User: The site on this target has a tryptophan exposed at the end of a helix, with a phenylalanine beside it. What does a small binder need in order to hold on there? Here are the sequences I'm starting from.
Target, fructose-2,6-bisphosphatase from Bacillales: MRIILIRHGQTDENKENRYLGHFDSPLNNTGREQVEGLVESLKKLEARGICYSSDLLRAVETSKIICHAFSLDLKVYPDLRELHFGDWDCHTYDELNEKNSVGLHRWISNPFEYSPPNGETLTELGARVDRWIKQNIFLNGGEDCLVVSHGGPIRWILSKWLLNDESQFWNVQNIRHGEGLILEVDVIRNIWKHKGNI
Starting binder, 85 residues: MSEKERESKKRQKEHAKKLDKILEEFKKTKDFEKFEEKFKELLEEVHDPKDRKEFKKYAEKKAKSLPPDMGKALKRVTYANLYSF

Folding the sequences together gives this model.
């Protein structure tokens, strides 16, 4: 089966280099333009199947533009949300580093064990993304689909499922807003291949 | 050593050389904004996960060996741009 994995379009918080978790920002004008450009690329791929999306507004707005262009059904899932950043939500690296440099760098060094205060660990994000994959990719028999999500879940999929090495989380590509990855999945053998970008 | 390993090591050396050049320019100009812009442009050329891992290791090691102000600047742009969501 083919999976087109898509990072939502830009928001103002993304433009300002802020960590953005559950804060429910809409696309900005650049974000909408990015998604319209992505639609043109998706036409060349003959995009088809169900569009799965995070239920956060920036992902829903992205997926609605796509689903309208291709007459696709949309299903939304909280399991595809970005990392819950808790108290760090909407802050820049510099703001967090000034306030608590030790806590920030401890998290960067070991995000599987540590979380942003009142947020979630990468282990917890991974568990919910893995649950979603098992239920919607493996159990539902492998029709082509699109998945609109965020930087964290996409990097988790690339590290855990594509590379079979979750320790690569910080090393895998963090695709740009409004970009996509073409993945091919043999659901019987659990073999994942990266076929291209956009 | 395979052909893929030789090409990867060549890319890693080219990435390191480009970062060193950006750092020398920053040393002369003290322009943090241009330094970060150039760093981001270089990072976008580093696609392969192994190359990104080696680039991060090089940048972190380099930051420790630089004068404190340059080391802090390099550490800041590395962390803000490589460990983002």

Model: Those are the target's Trp170 and Phe169. At the start, the binder's last residue, Phe85, lies against both, and its Tyr83 touches Trp170 too. Around them the target offers charged and polar groups: Asp94, Arg176, Asn17 and Asn171. Every structure and every shift in binding discussed here is calculated; none is measured.

User: First variant: leucine in place of Phe32 on helix 2, methionine in place of Tyr79 on helix 4, and glutamine in place of Ser84 in the C-terminal loop. What happens?

Model: A predicted gain, so all three changes enter the parent sequence. Ser84 offers only a backbone hydrogen bond to the target's Arg155. Gln84 keeps it, adds another to Asn174, and its side chain bonds to Asn17 and touches Tyr19. A polar amide plausibly suits Asn17. Met79 keeps Tyr79's contacts with the target's Tyr93, His105 and Ile108, and residue 32 has no steady contact. The gain belongs to the trio, not to Gln84 alone.

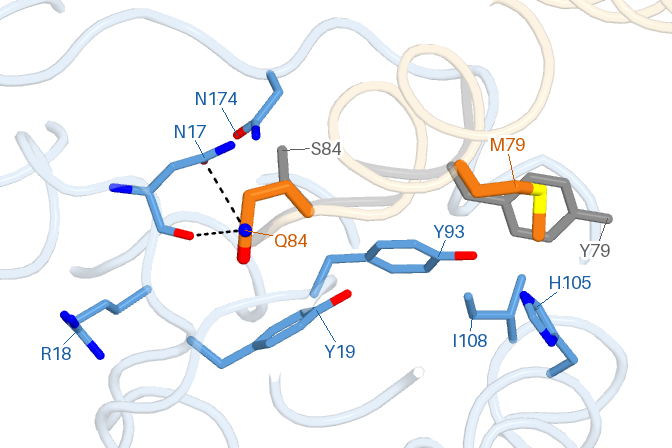
Glutamine in place of Ser84 and methionine in place of Tyr79, near the target's Asn17, Tyr19, Tyr93 and Ile108, with old side chains gray, new ones orange and target residues blue. These views use one predicted model apiece and draw its polar contacts as dashes; the discussion ignores those that don't recur across predictions.

User: From that parent: phenylalanine in place of Glu36 and serine in place of Glu44, both on helix 2, plus phenylalanine in place of Leu82 on helix 4?

Model: This variant is predicted to bind worse, so the parent stays. Glu44 forms a salt bridge with the target's Arg176; Ser44 manages only a hydrogen bond. Losing the negative charge is a likely contributor. Residue 36 only grazes Asn17 before the change, and Phe82 gains a backbone hydrogen bond to Arg155, so the three effects can't be separated.

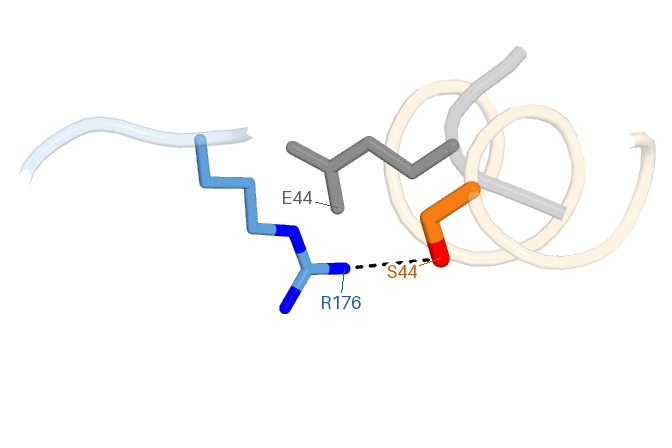
Serine in place of Glu44, beside the target's Arg176.

User: What about histidine in place of Glu36, threonine in place of Pro49 at helix 3, and phenylalanine in place of Tyr83 on helix 4?

Model: It is strongly disfavored by the calculation and is dropped. Thr49 loses Pro49's contact with the target's Leu163 but still touches Asn171 and Val172. Phe83 keeps everything Tyr83 has: the backbone hydrogen bond to Tyr19 and the packing on Ile108 and Trp170. The lost nonpolar contact at 49 may matter, though the contacts don't fully explain so large a drop.

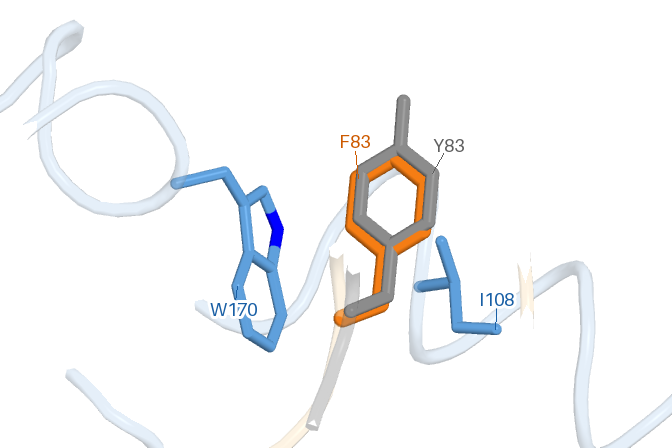
Phenylalanine in place of Tyr83, against the target's Ile108 and Trp170.

User: Now four together: tyrosine in place of Arg76 and arginine in place of Leu82, both on helix 4, then isoleucine in place of Gln84 and histidine in place of Phe85 in the loop?

Model: A large predicted loss; the parent is unchanged. The model no longer places the binder reliably, so there are no new contacts to read. What is at stake is clear from the parent: Arg76's salt bridge with the target's Asp94, Gln84's bonds to Asn17, and Phe85's broad nonpolar contact around Phe169 and Trp170. Any of these could be responsible.

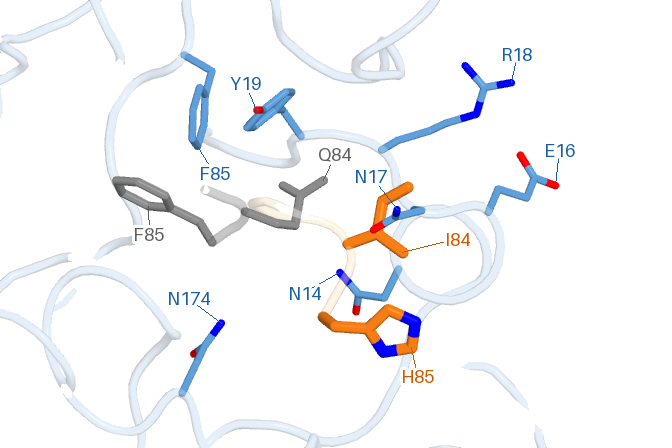
Histidine in place of Phe85 and isoleucine in place of Gln84, laid onto the earlier design's pose near the target's Asn17, Tyr19 and Phe85.

User: Serine in place of His47, in the loop before helix 3, with serine in place of Met79 and isoleucine in place of Tyr83 on helix 4?

Model: This is predicted to be very harmful, and nothing carries over. Ser79 keeps the target's Tyr93 but loses His105 and Ile108, as expected of a small polar side chain. Ile83 still packs on Ile108 and Trp170, yet the backbone bond to Tyr19 is gone. Ser47 touches Gln173 slightly more than His47 does, which evidently doesn't compensate.

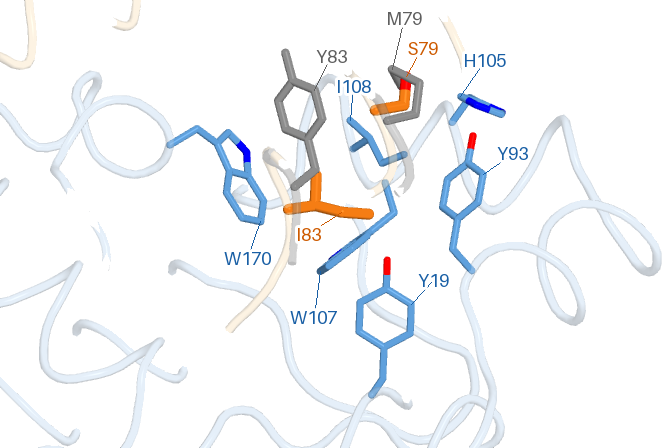
Isoleucine in place of Tyr83 and serine in place of Met79, near the target's Tyr93, His105, Ile108 and Trp170.

User: Next, tyrosine in place of Glu44, glutamate in place of Lys53 on helix 3, phenylalanine in place of Arg76, and lysine in place of Tyr83?

Model: Predicted binding is much worse, and the parent stands. Again the modelled pose can't be trusted, so only the parent's contacts can be discussed. The variant removes both charged partners, the one facing the target's Arg176 and the one facing its Asp94, and puts a charge where Tyr83 lies on Ile108 and Trp170. Which change does the most damage is unresolved.

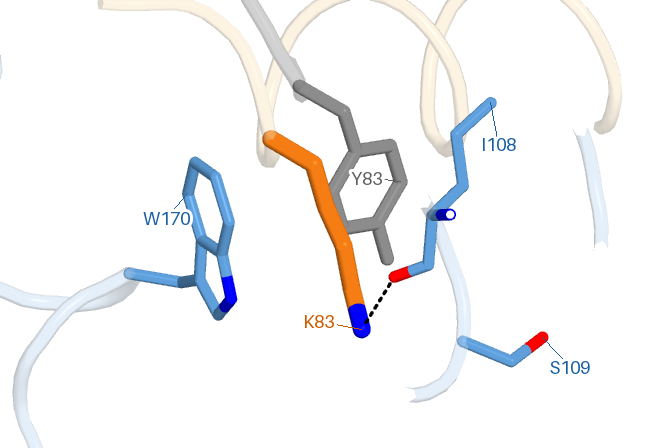
Lysine in place of Tyr83, near the target's Ile108, Ser109 and Trp170.

User: Serine in place of Arg52 and arginine in place of Lys56, both on helix 3, with glutamine in place of Arg76?

Model: The calculation disfavors it heavily, so it is set aside. Gln76 only grazes the target's Asp94, where Arg76 forms a salt bridge; losing that charge pair is a reasonable suspect. Ser52 gets away from the like charge of Arg155 and bonds to the backbone of Asn171. Arg56 keeps Lys56's bond to Asn171 but not the one to Trp170's backbone.

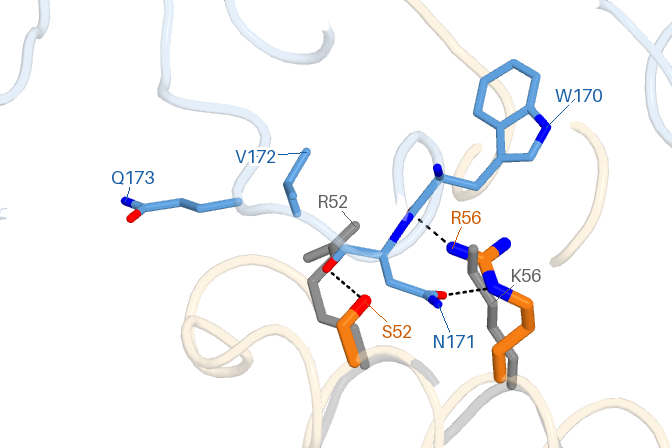
Serine in place of Arg52 and arginine in place of Lys56, near the target's Trp170, Asn171 and Val172.

User: And threonine in place of His47, arginine in place of Lys56 again, and leucine in place of Phe85?

Model: Predicted to be harmless, but with no gain to justify adopting it. Leu85 gives up the target's Trp107 while keeping the backbone bond to Arg7 and the contacts with Phe169 and Trp170; it is still nonpolar, which may be why it is tolerated. Several backbone bonds from residues 83 and 84 disappear as well, and the contacts don't show what offsets them.

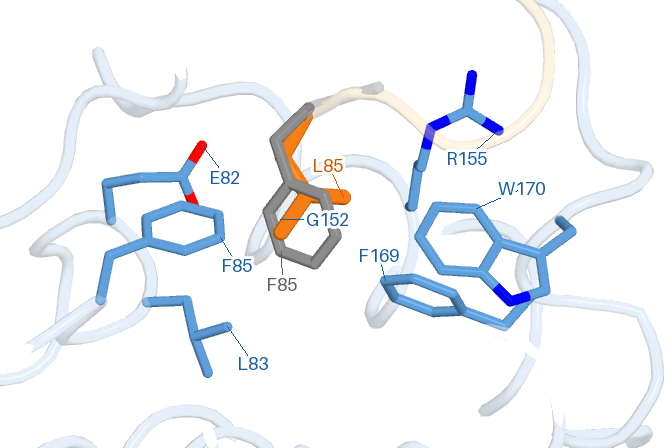
Leucine in place of Phe85, among the target's Leu83, Phe85, Phe169 and Trp170.

User: Serine in place of Glu36, methionine in place of Arg52, glycine in place of Ala80 on helix 4, and valine in place of Phe85?

Model: Predicted binding barely moves, and the parent is kept. Val85 loses the target's Leu83 and Trp107 but holds Phe169, Trp170 and the backbone bond to Arg7. Met52 still packs on Asn171 without placing a positive charge near Arg155. Gly80 merely grazes Tyr93, where Ala80 packs. Small effects may be cancelling here.

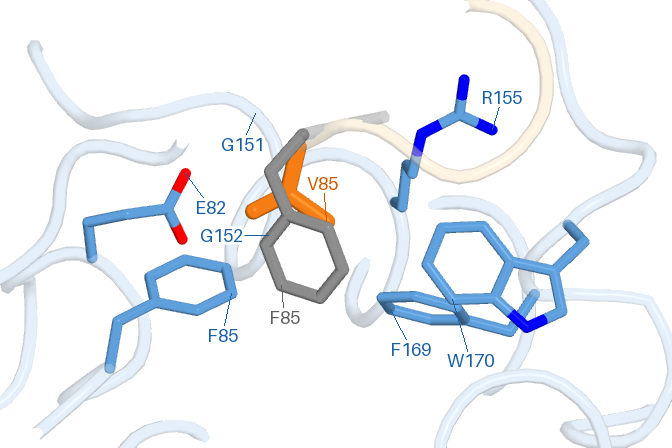
Valine in place of Phe85, among the target's Glu82, Phe85, Phe169 and Trp170.

User: Alanine in place of Pro49, leucine in place of Lys53, and isoleucine in place of Phe85?

Model: It is predicted to impair binding, so the parent remains. Ile85 retains every contact Phe85 makes and adds the target's Gly151, while Leu53 still packs on Asn171. The visible weakening is at 49: the smaller alanine only brushes Leu163 and Asn171 and loses Val172. That makes it a candidate, not a proven cause.

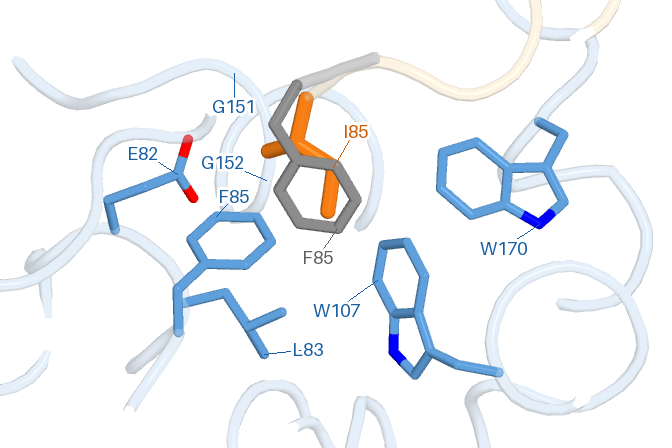
Isoleucine in place of Phe85, among the target's Leu83, Phe85, Trp107 and Trp170.

User: Tyrosine in place of Arg76, isoleucine in place of Leu82, and tryptophan in place of Gln84?

Model: A large predicted loss, with no reliable pose; the parent holds. Tyr76 cannot supply the positive charge that pairs with the target's Asp94, and Trp84 lacks the amide that bonds to Asn17. Both are plausible causes, but the variant cannot separate them.

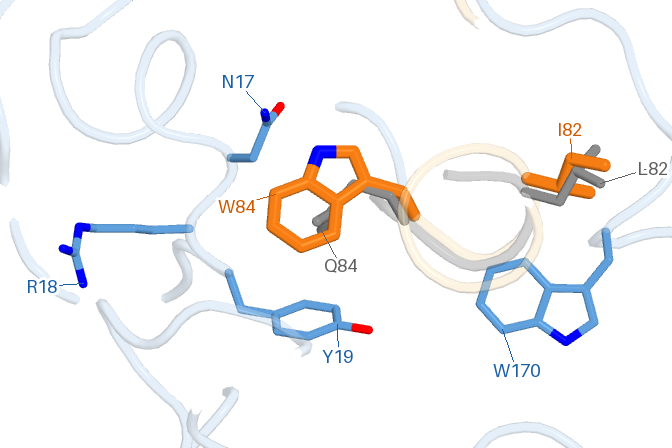
Tryptophan in place of Gln84 and isoleucine in place of Leu82, near the target's Asn17, Arg18, Tyr19 and Trp170.

User: Aspartate in place of Glu44, threonine in place of His47, valine in place of Lys50 on helix 3, and phenylalanine in place of Tyr83?

Model: This one is predicted to improve binding, and all four changes join the parent sequence. Asp44 preserves the salt bridge with the target's Arg176, Thr47 packs on Gln173, and Phe83 repeats Tyr83's contacts without its hydroxyl. Residue 50 touches nothing steadily. The contacts hardly change, so they don't say where the gain arises.

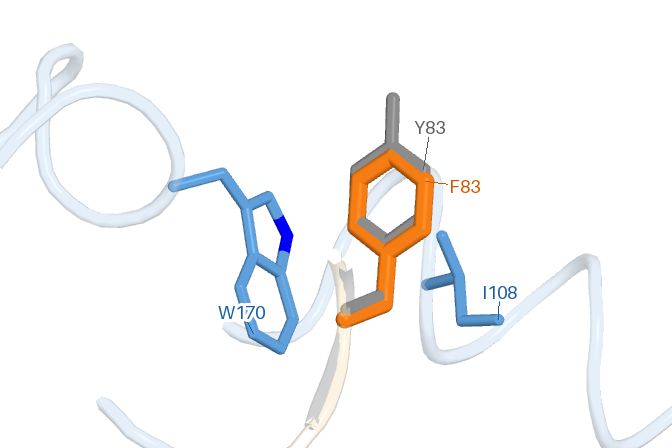
Phenylalanine in place of Tyr83, against the target's Ile108 and Trp170.

User: With that new parent: glycine in place of Lys30 in a loop, valine in place of Met70 on helix 4, and leucine in place of Phe85?

Model: It is predicted to bind far worse and is rejected. Leu85 keeps most of its packing but loses the backbone bond to the target's Arg7, and Asp44 loses Arg176 altogether. Residues 30 and 70 have no steady target contact, so they may act through the binder's own shape, though the contacts can't confirm that.

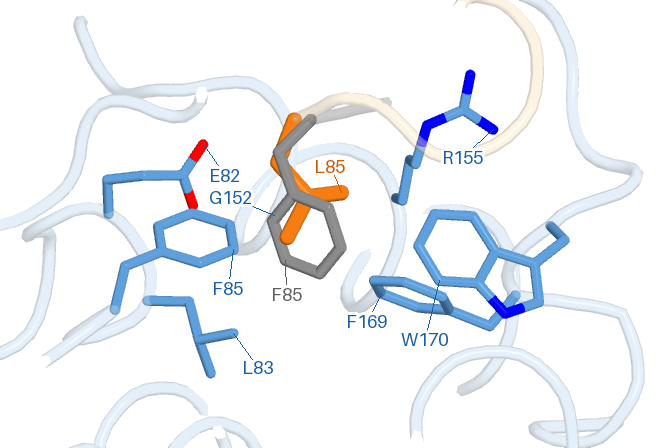
Leucine in place of Phe85, among the target's Leu83, Phe85, Phe169 and Trp170.

User: Glutamine in place of Lys40 and leucine in place of Asp44, both on helix 2, then tyrosine in place of Phe83 and threonine in place of Phe85?

Model: Very harmful, according to the prediction, so the parent stays. Leu44 touches the target's Arg176 but can't form a salt bridge. Thr85 gains a hydrogen bond to Glu82 while losing Leu83 and Trp107; a small, partly polar side chain probably fills this nonpolar area less well. Tyr83 keeps its packing but not the backbone bond to Tyr19.

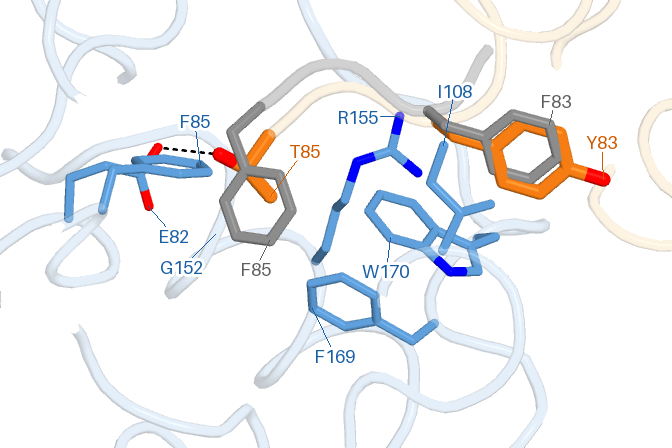
Threonine in place of Phe85 and tyrosine in place of Phe83, near the target's Glu82, Ile108, Phe169 and Trp170.

User: Valine in place of Leu23 on helix 1, methionine in place of Leu82, and leucine in place of Phe85?

Model: No real change is predicted, and the parent is retained. Leu85 loses the target's Trp107 but keeps its other packing and the backbone bond to Arg7. Met82 still grazes Trp170, and residue 23 is away from the interface. Here, at least, leucine at 85 is tolerated.

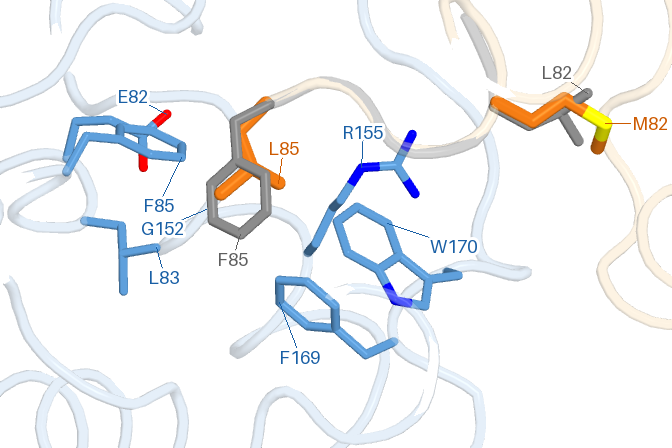
Leucine in place of Phe85 and methionine in place of Leu82, near the target's Leu83, Arg155, Phe169 and Trp170.

User: Histidine in place of Asp44, asparagine in place of Lys53, threonine in place of Ala80, and tyrosine in place of Gln84?

Model: Another variant the calculation strongly disfavors; none of it is kept. Tyr84 actually touches more of the target, packing on Asn17, Arg18 and Tyr19, but its side chain no longer bonds to Asn17. His44 touches Arg176 without the salt bridge. The missing negative charge is one plausible reason, and extra contact elsewhere doesn't rescue the design.

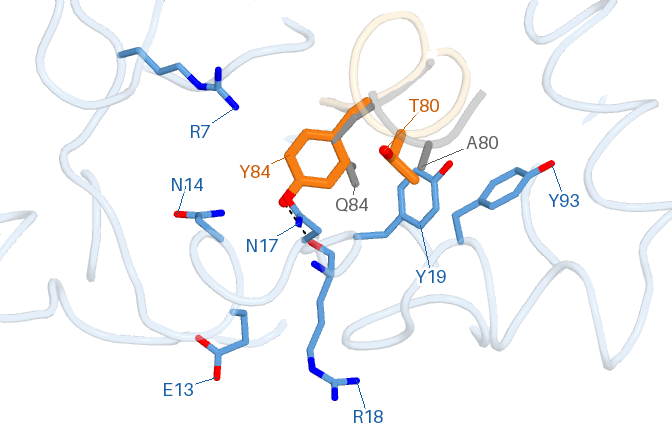
Tyrosine in place of Gln84 and threonine in place of Ala80, near the target's Asn17, Arg18, Tyr19 and Tyr93.

User: Leucine in place of Thr47, tyrosine in place of Ala80, tryptophan in place of Asn81 on helix 4, and methionine in place of Phe85?

Model: A severe predicted loss, leaving the parent as it was. Tyr80 leaves the target's Tyr93 and packs on Asn17 instead, while Trp81 only grazes Asn17, to which Asn81 hydrogen-bonds. Bulky side chains are probably a poor fit at these two positions. Met85 keeps most of Phe85's contacts, so it looks a less obvious culprit.

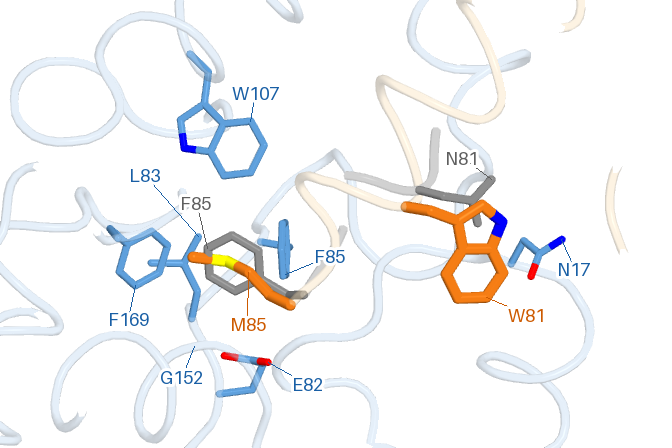
Methionine in place of Phe85 and tryptophan in place of Asn81, near the target's Asn17, Leu83, Trp107 and Phe169.

User: Glutamine in place of Asp44, valine in place of Ala80, and isoleucine in place of Asn81?

Model: Predicted binding is far worse, and the parent is unchanged. The model gives no dependable placement. Gln44 is polar but uncharged, so it can't replace the salt bridge with the target's Arg176, and Ile81 can't hydrogen-bond to Asn17 through its side chain. Either loss could contribute.

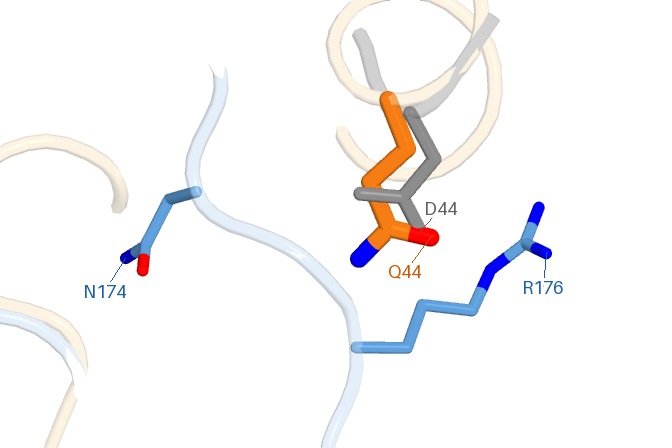
Glutamine in place of Asp44, laid onto the earlier design's pose near the target's Asn174 and Arg176.

User: So which design comes out best, and what does this target want from a binder?

Model: The best is the parent carrying Leu32, Asp44, Thr47, Val50, Met79, Phe83 and Gln84, with a large predicted gain over the start.
Final binder: MSEKERESKKRQKEHAKKLDKILEEFKKTKDLEKFEEKFKELLDEVTDPVDRKEFKKYAEKKAKSLPPDMGKALKRVTMANLFQF

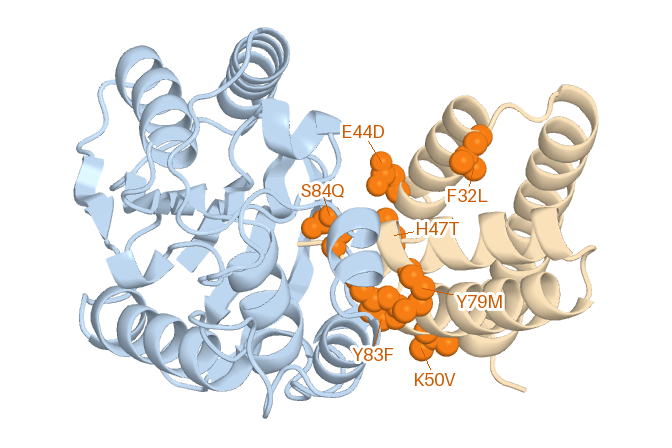
The whole final complex, with the target pale blue, the binder pale orange and the side chains that differ from the start shown as orange spheres.

The predictions favor a nonpolar center with matched charges around it. At 85, phenylalanine is never bettered: leucine and valine are sometimes tolerated, while the variants with histidine or threonine fare badly. At 83, an aromatic ring suits the target's Ile108 and Trp170; phenylalanine appears in both a winning and a losing variant, so its neighbors matter.

Keep an acid at 44 for the target's Arg176, since every variant without one loses. Keep arginine at 76 for Asp94, with the same record. Glutamine at 84 and asparagine at 81 suit Asn17, and proline at 49 is worth holding for its packing near Leu163. At 80, stay small: glycine is tolerated, but the variants with threonine, valine or tyrosine all lose. Position 56 accepts arginine in one variant, so it looks more forgiving.

Avoid uncharged replacements at 44 and 76, a polar or charged side chain in the nonpolar center, and bulk at 80 and 81. Because the changes came in groups, these are leanings to test one at a time, not settled rules.